The target is a prolyl 4-hydroxylase alpha subunit domain-containing protein from Mycobacteriaceae.

Target sequence: MSTLAQRLEHDRIAWDDNFLSPQDCAAFVEGLQFALWRRSSVVSRAPAGQLKSFQSPRRTSQSTTQYWFPDDLRPRLADLESAVCTALGVEAARLEYWQALRYGYRTGFKRHHDAGLFATEPGGERATTVLLYLHSPDEGGSTWFPNLHLSVAARAGRLLAWKNLAPDGSPDPVMDHVARQVRKGRKIALTTWARVNHGARQ

Starting nanobody, numbered sequentially along the chain: EVQLVESGGGLVQPGGSLTLSCAASGFTLSRKINAWYRQAPGKKRELVAGVLPNGITDYMDSVKGRFTISRDNAKNSVYLQMNSLRAEDTAVYYCAARPFRSRSKTYWGQGTLVTVSS

In silico complex, binder last:
Amino acid sequence: MSTLAQRLEHDRIAWDDNFLSPQDCAAFVEGLQFALWRRSSVVSRAPAGQLKSFQSPRRTSQSTTQYWFPDDLRPRLADLESAVCTALGVEAARLEYWQALRYGYRTGFKRHHDAGLFATEPGGERATTVLLYLHSPDEGGSTWFPNLHLSVAARAGRLLAWKNLAPDGSPDPVMDHVARQVRKGRKIALTTWARVNHGARQ
Amino acid sequence: EVQLVESGGGLVQPGGSLTLSCAASGFTLSRKINAWYRQAPGKKRELVAGVLPNGITDYMDSVKGRFTISRDNAKNSVYLQMNSLRAEDTAVYYCAARPFRSRSKTYWGQGTLVTVSS
Repeated sequence: MSTLAQRLEHDRIAWDDNFLSPQDCAAFVEGLQFALWRRSSVVSRAPAGQLKSFQSPRRTSQSTTQYWFPDDLRPRLADLESAVCTALGVEAARLEYWQALRYGYRTGFKRHHDAGLFATEPGGERATTVLLYLHSPDEGGSTWFPNLHLSVAARAGRLLAWKNLAPDGSPDPVMDHVARQVRKGRKIALTTWARVNHGARQ
Repeated sequence: EVQLVESGGGLVQPGGSLTLSCAASGFTLSRKINAWYRQAPGKKRELVAGVLPNGITDYMDSVKGRFTISRDNAKNSVYLQMNSLRAEDTAVYYCAARPFRSRSKTYWGQGTLVTVSS
């Protein structure tokens, strides 16, 4: 088990400041400009039990998913995914499709939790969040964990991961977090989640 | 032989509508990601809209609410309904069938010109 995976297991949140080279970050950023970007959605569960996706003032980023990434990023993403899975001790079969996130001036994501909505979905609940910063904003844009009193700067090349679930499988409220507003420049990141089980990728 | 053939381009006034069509032969269109791209003179090609094998659609922000991608599996064809056209929509539009798995290549049509002008 790698040192990063040991820190993730012990501390339930861990990061590696130099996970991705500046050259690889730049290659992703350049390629991602040609992906299909749209205003990010939030997810909730309707009274009838189905998941609903909608736009909200609580989340003002843009997002795209890996199936809209240009073809020339596919080998890079495959190599990155393999490296992330090795470093964090996570099975690739448990991952959702990767998303890319893009934040401009005054955009962010208010306090939320990544788990709590997917227990009955294919793959089950989001057990681990994986976040990799590709482009640093000039000001703002940190990932803030209020209940841990922890702020993580959006430094390009940094891998950040945290465990979402308590030992009983419920969402662990210490992992509530905020994408604080970008005040200058742009923030670009890749994210995925490891589900409890295989099958999130249809 | 694998082929994508676009049609439906032309000259239209601002605020007008066009329907682009793309007929596929030599493969099943619904097993790939079907997408429309466009390229204006002097600009890079950009992804406009797409539909996944499971029917999920997605659009670039500047066309959302004005353009609709759809697929007719029986005709092995994909369509782009373009409404409320603007001068900035002027471009060559390309149909593409992109791999859902990494080992397939992307297939491209020849392109069809859309001109939005008074």

All structures and effects on binding described here come from computation, and none has been measured.

The first mutant carries S104L in CDR3 and is a far better predicted binder than the starting nanobody. Serine has no stable partner here, whereas the leucine hydrogen-bonds through its backbone to target R74. Binder R98 also comes to rest against that arginine, and binder R103 gains a salt bridge with target D79 and a hydrogen bond to target S82. Since none of these contacts uses the leucine side chain, the benefit probably comes from a change in how the loop sits. This mutant becomes the reference, the design on which further mutations are made and judged.

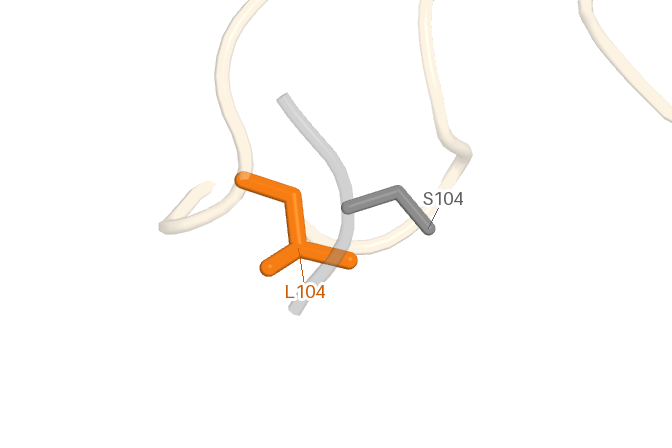
S104L, with the old binder laid onto the new pose, the old side chain in gray and the new in orange; target residues, blue in close-ups, are too distant to appear here. Throughout, dashed lines are the polar contacts of just the one model drawn; the text counts only contacts that most of the models share.

With L52Y in CDR2, the modelled interface deteriorates sharply. The leucine lies against the aromatic rings of target Y67 and W68, while the tyrosine mutant cannot be placed reliably on the target. A longer, stiffer side chain with a polar tip may not fit this spot, and L52 stays.

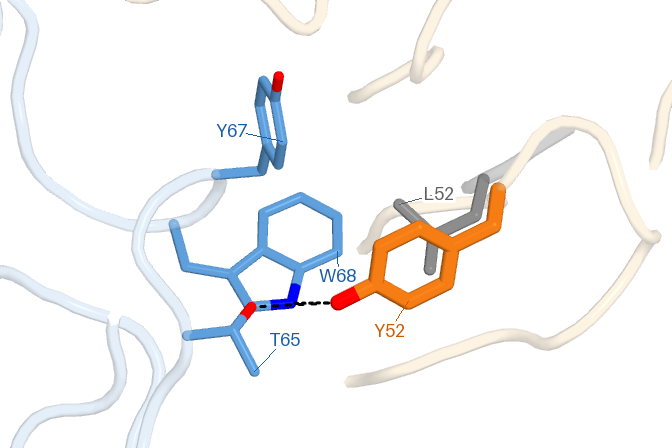
L52Y beside target T65, Y67 and W68.

P99W, in CDR3, is expected to reduce affinity. Tryptophan preserves the proline's backbone hydrogen bond to target R74, but the one from binder L104 disappears. Proline restricts backbone motion, so replacing it may loosen the loop. The reference is unchanged.

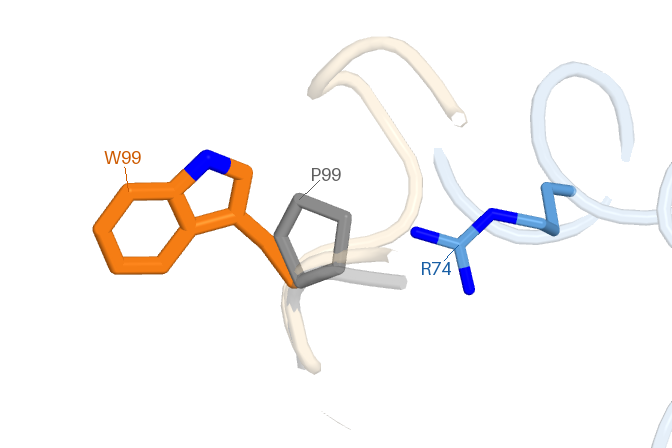
P99W and target R74.

Further along CDR3, R103H yields a poorer predicted binder. The arginine reaches a target helix, where it leans on A78, hydrogen-bonds to the A78 backbone and to S82, and pairs with the charge of D79. Histidine sustains none of this, presumably because it is shorter and mostly uncharged, so R103 is retained.

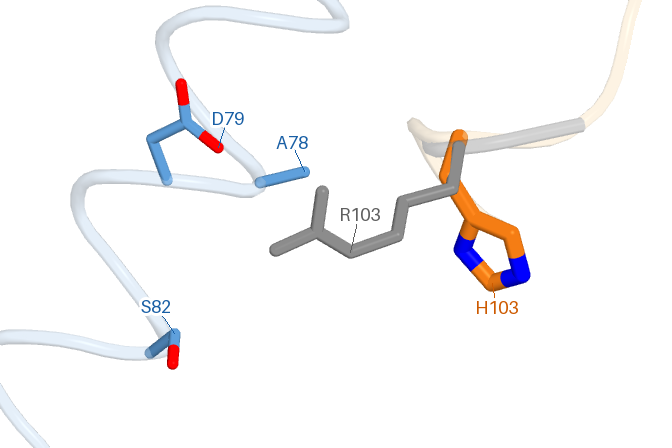
R103H with target A78, D79 and S82.

The CDR3 mutation T106A is predicted to be harmful. Threonine forms a hydrogen bond to target D71, whereas alanine, lacking a hydroxyl, only grazes it. The backbone bond from binder L104 to target R74 also goes. Taking a polar partner away from the aspartate is a likely cost, and the threonine is kept.

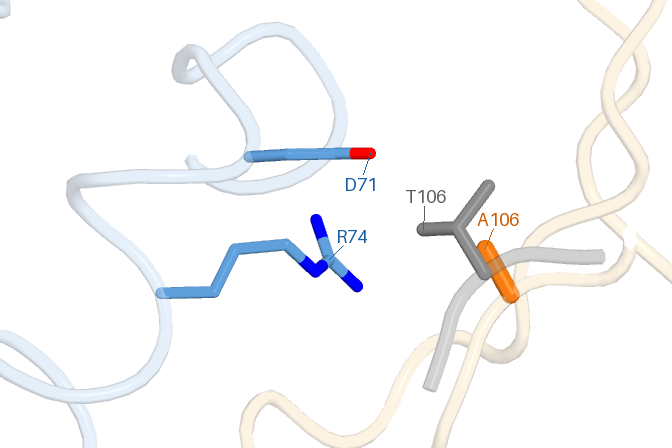
T106A near target D71 and R74.

D58F, in CDR2, makes a much poorer predicted binder. The aspartate sits among target L36, R38 and W68 and forms a salt bridge with the arginine. With phenylalanine, no dependable binding arrangement emerges, and the mutation is dropped. It removes a charge and adds bulk at once, so this mutant alone cannot tell us which matters.

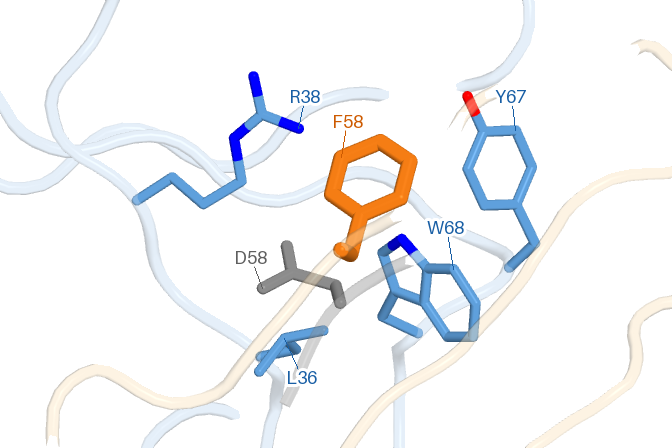
D58F among target L36, R38, Y67 and W68.

With R98M in CDR3, the modelled interface improves greatly. The arginine looks well connected, with hydrogen bonds to the backbone of target Y67 and F69 and a salt bridge to target D71, but its positive charge lies close to that of target R74. Methionine only brushes target Y67, D71 and R74. Binder framework residue Y37 gains a hydrogen bond to the target D71 backbone, while binder I33 loses its packing against target W68 and binder L104 its bond to target R74. Relief of charge repulsion plausibly outweighs these losses. The reference now carries S104L and R98M.

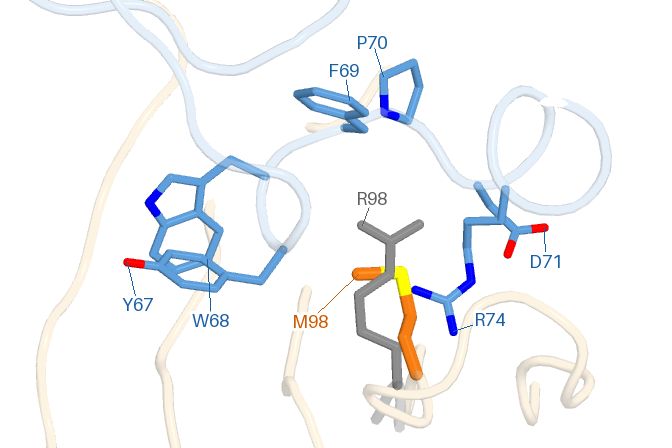
R98M with target Y67, W68, F69, P70, D71 and R74.

P99D is expected to reduce affinity substantially. Unlike proline, aspartate makes no backbone bond to target R74, and it finds no other lasting partner. Binder F100 gains contact with that arginine, but binder R101 and S102 lose theirs, and S102 also lets go of target Q66. The loop appears to rearrange, so an acid near a target arginine is no guarantee of a salt bridge. P99 remains.

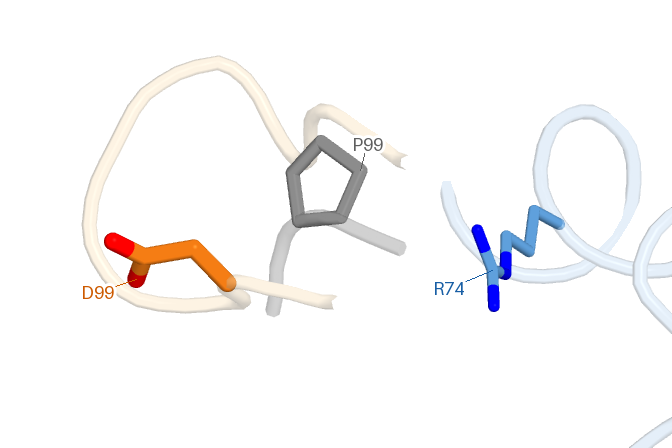
P99D beside target R74.

The CDR3 mutant R101L is a poorer predicted binder than the reference and is set aside. Both residues make the same backbone hydrogen bond to target R74, so the contacts do not explain the difference.

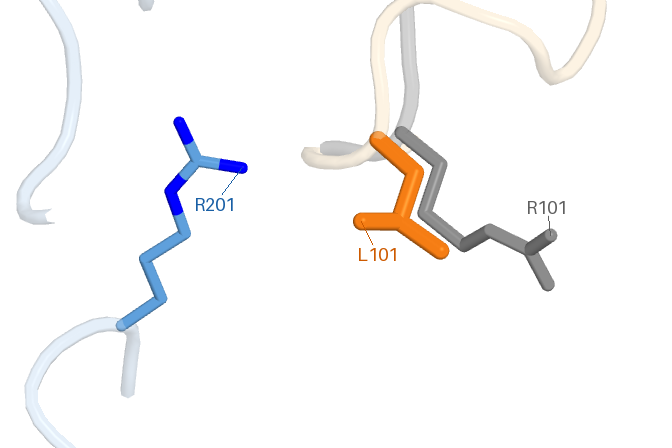
R101L and target R201.

In CDR1, I33V is predicted to be harmful. Isoleucine presses against target Y67, while valine, one carbon smaller, scarcely reaches target Y67 or W68. Backbone bonds appear from binder T57 to target R38 and from binder L104 to target R74, but they seem not to repay the lost hydrophobic contact. Isoleucine stays.

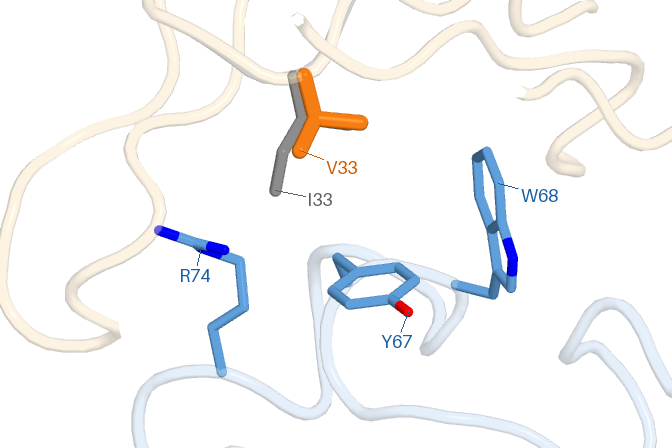
I33V with target Y67, W68 and R74.

D58G leaves predicted affinity about where it was. Glycine gives up the salt bridge to target R38 and most of the contact with target L36 and W68, while binder T57 gains a backbone bond to target R38. The charge thus looks dispensable, which points to bulk as the trouble with phenylalanine. With no clear gain, the reference keeps D58.

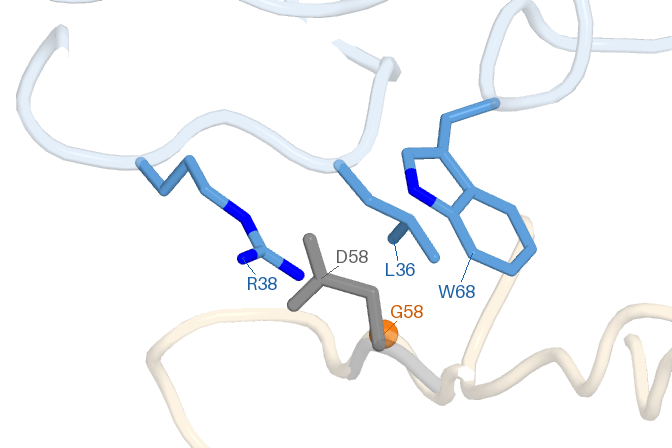
D58G near target L36, R38 and W68.

At the same position, D58W causes the modelled interface to deteriorate severely. Where aspartate fits against target L36 and W68 and pairs with target R38, tryptophan leaves the complex without a trustworthy model. This second large aromatic residue supports the idea that space is limited, and it is discarded too.

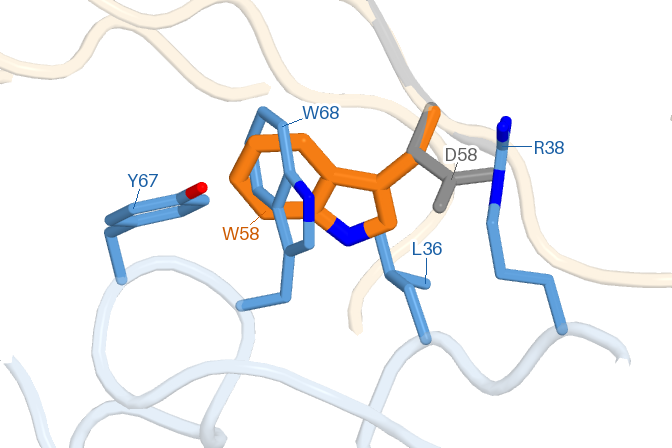
D58W laid onto the earlier design's pose, with target L36, R38, Y67 and W68.

The CDR2 mutation I56T is predicted to be harmless, though no help. Isoleucine and threonine both merely skim target W68, so there is probably little hydrophobic contact to lose by making this position more polar. The reference stands.

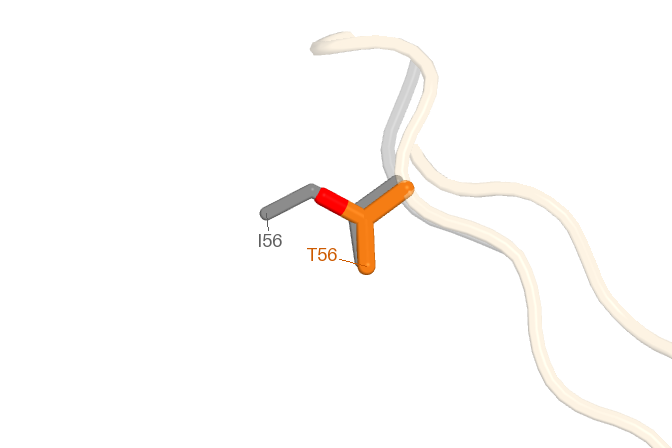
I56T, with no target residue near enough to be drawn.

P99E gives a far poorer predicted binder and is not adopted. Position 99 loses its backbone bond to target R74, and the nanobody shifts on the target. Binder I33 and D58 gain contacts with target W68, and binder R45 forms a salt bridge with target D71. However, binder Y37, R101 and S102 lose their hydrogen bonds to target D71, R74 and Q66, respectively. All three replacements are consistent with proline holding CDR3 in shape, with the acids disturbing it most.

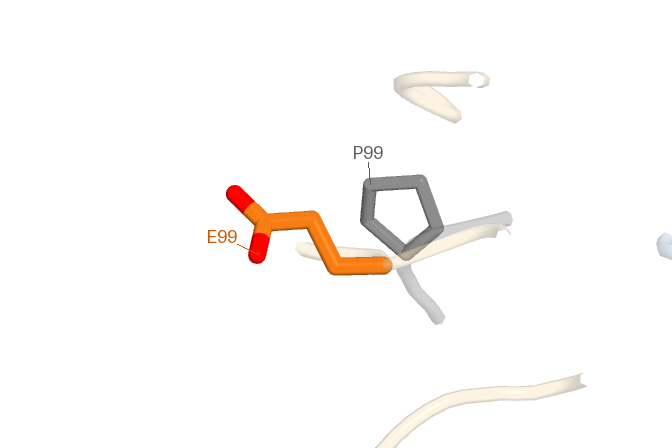
P99E, with the old binder laid onto the new pose and no target residue within drawing range.

S102L, in CDR3, is expected to enhance affinity. Serine hydrogen-bonds to target Q66 and touches target R74 and A78. Leucine trades that bond for broader packing across target Q66, R74, L77 and A78, and binder T57 gains its backbone bond to target R38. The target's leucine, alanine and the carbon stem of its arginine offer a nonpolar surface that a larger hydrophobic residue probably covers better. S102L joins S104L and R98M in the reference.

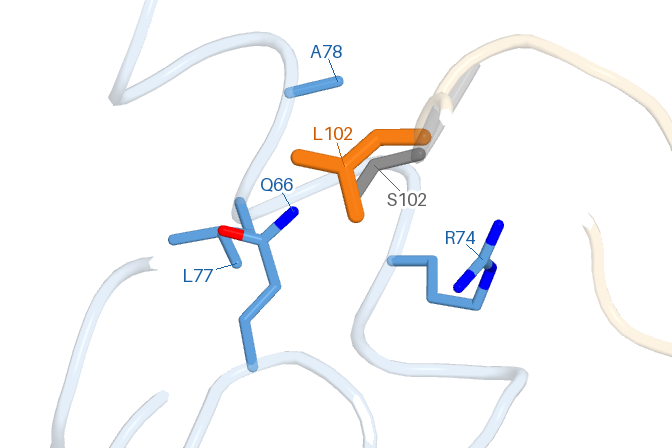
S102L with target Q66, R74, L77 and A78.

With T57R in CDR2, the modelled interface is essentially unchanged. Either residue bonds to target R38 through its backbone, which may be why the side chain makes little difference. Threonine is kept.

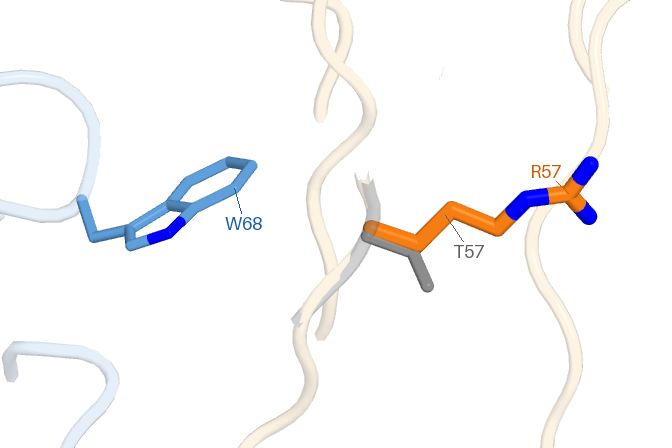
T57R beside target W68.

D58A is predicted to be harmless. Alanine loses the salt bridge with target R38 but still nestles against target L36 and W68, and binder I33 regains contact with that tryptophan. A small uncharged residue again seems sufficient, though it offers no advantage and is not carried forward.

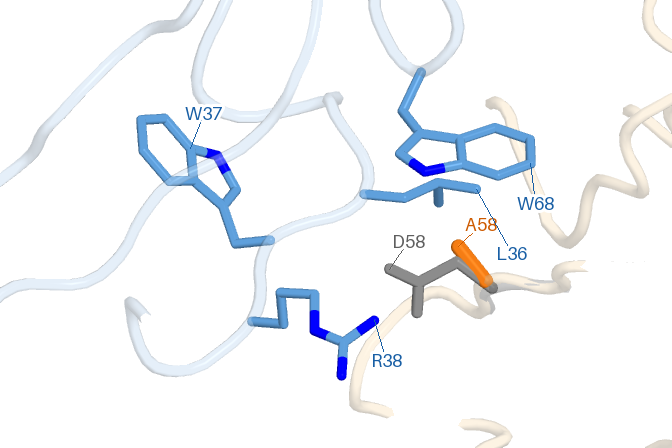
D58A among target L36, W37, R38 and W68.

The D58S mutant is about as good a predicted binder as the reference. Serine retains the aspartate's contact with target L36 and W68 without the salt bridge to target R38, in keeping with size mattering more than charge here. The reference is left as it is.

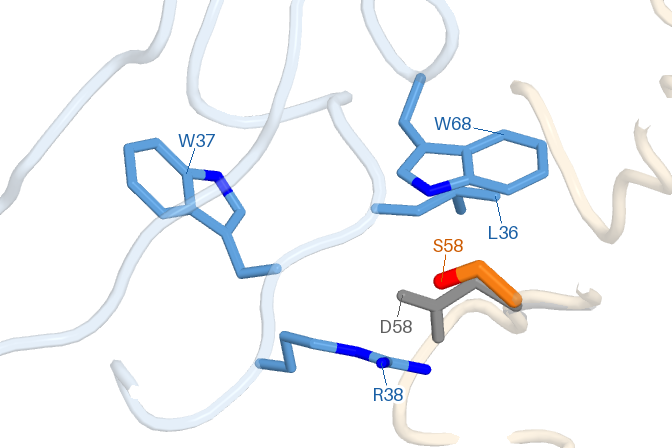
D58S with target L36, W37, R38 and W68.

The best design of the series combines R98M, S102L and S104L, all in CDR3. It is a far better predicted binder than the starting nanobody, and its interface is modelled with confidence.

Final sequence: EVQLVESGGGLVQPGGSLTLSCAASGFTLSRKINAWYRQAPGKKRELVAGVLPNGITDYMDSVKGRFTISRDNAKNSVYLQMNSLRAEDTAVYYCAAMPFRLRLKTYWGQGTLVTVSS

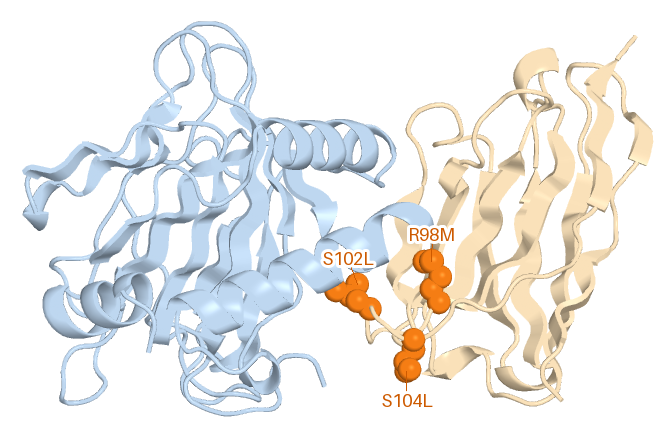
The final complex, with the target in pale blue, the binder in pale orange and the side chains that differ from the start as orange spheres.

Against this target, the predictions favor a CDR3 fitted to the helical stretch from target D71 to S82. Target R74 is met by the binder backbone at 99 and 101, with neutral methionine preferred over arginine at binder position 98. The loop does best with proline at 99, leucine at 102 to cover the nonpolar patch, arginine at 103 to reach target D79 and S82, and threonine at 106 to bond with target D71. Binder L104 and R101 are also favored, although no side-chain contact accounts for either.

On the target loops bearing L36, Y67 and W68, the predictions favor the binder's aliphatic I33 and L52, along with a small residue at 58 that need not be charged. Binder positions 56 and 57 each tolerate the one replacement tried. The changes to avoid in the binder are aromatic bulk at 52 or 58, a return to arginine at 98, shorter side chains at 33, 103 or 106, and replacement of P99, above all by an acid.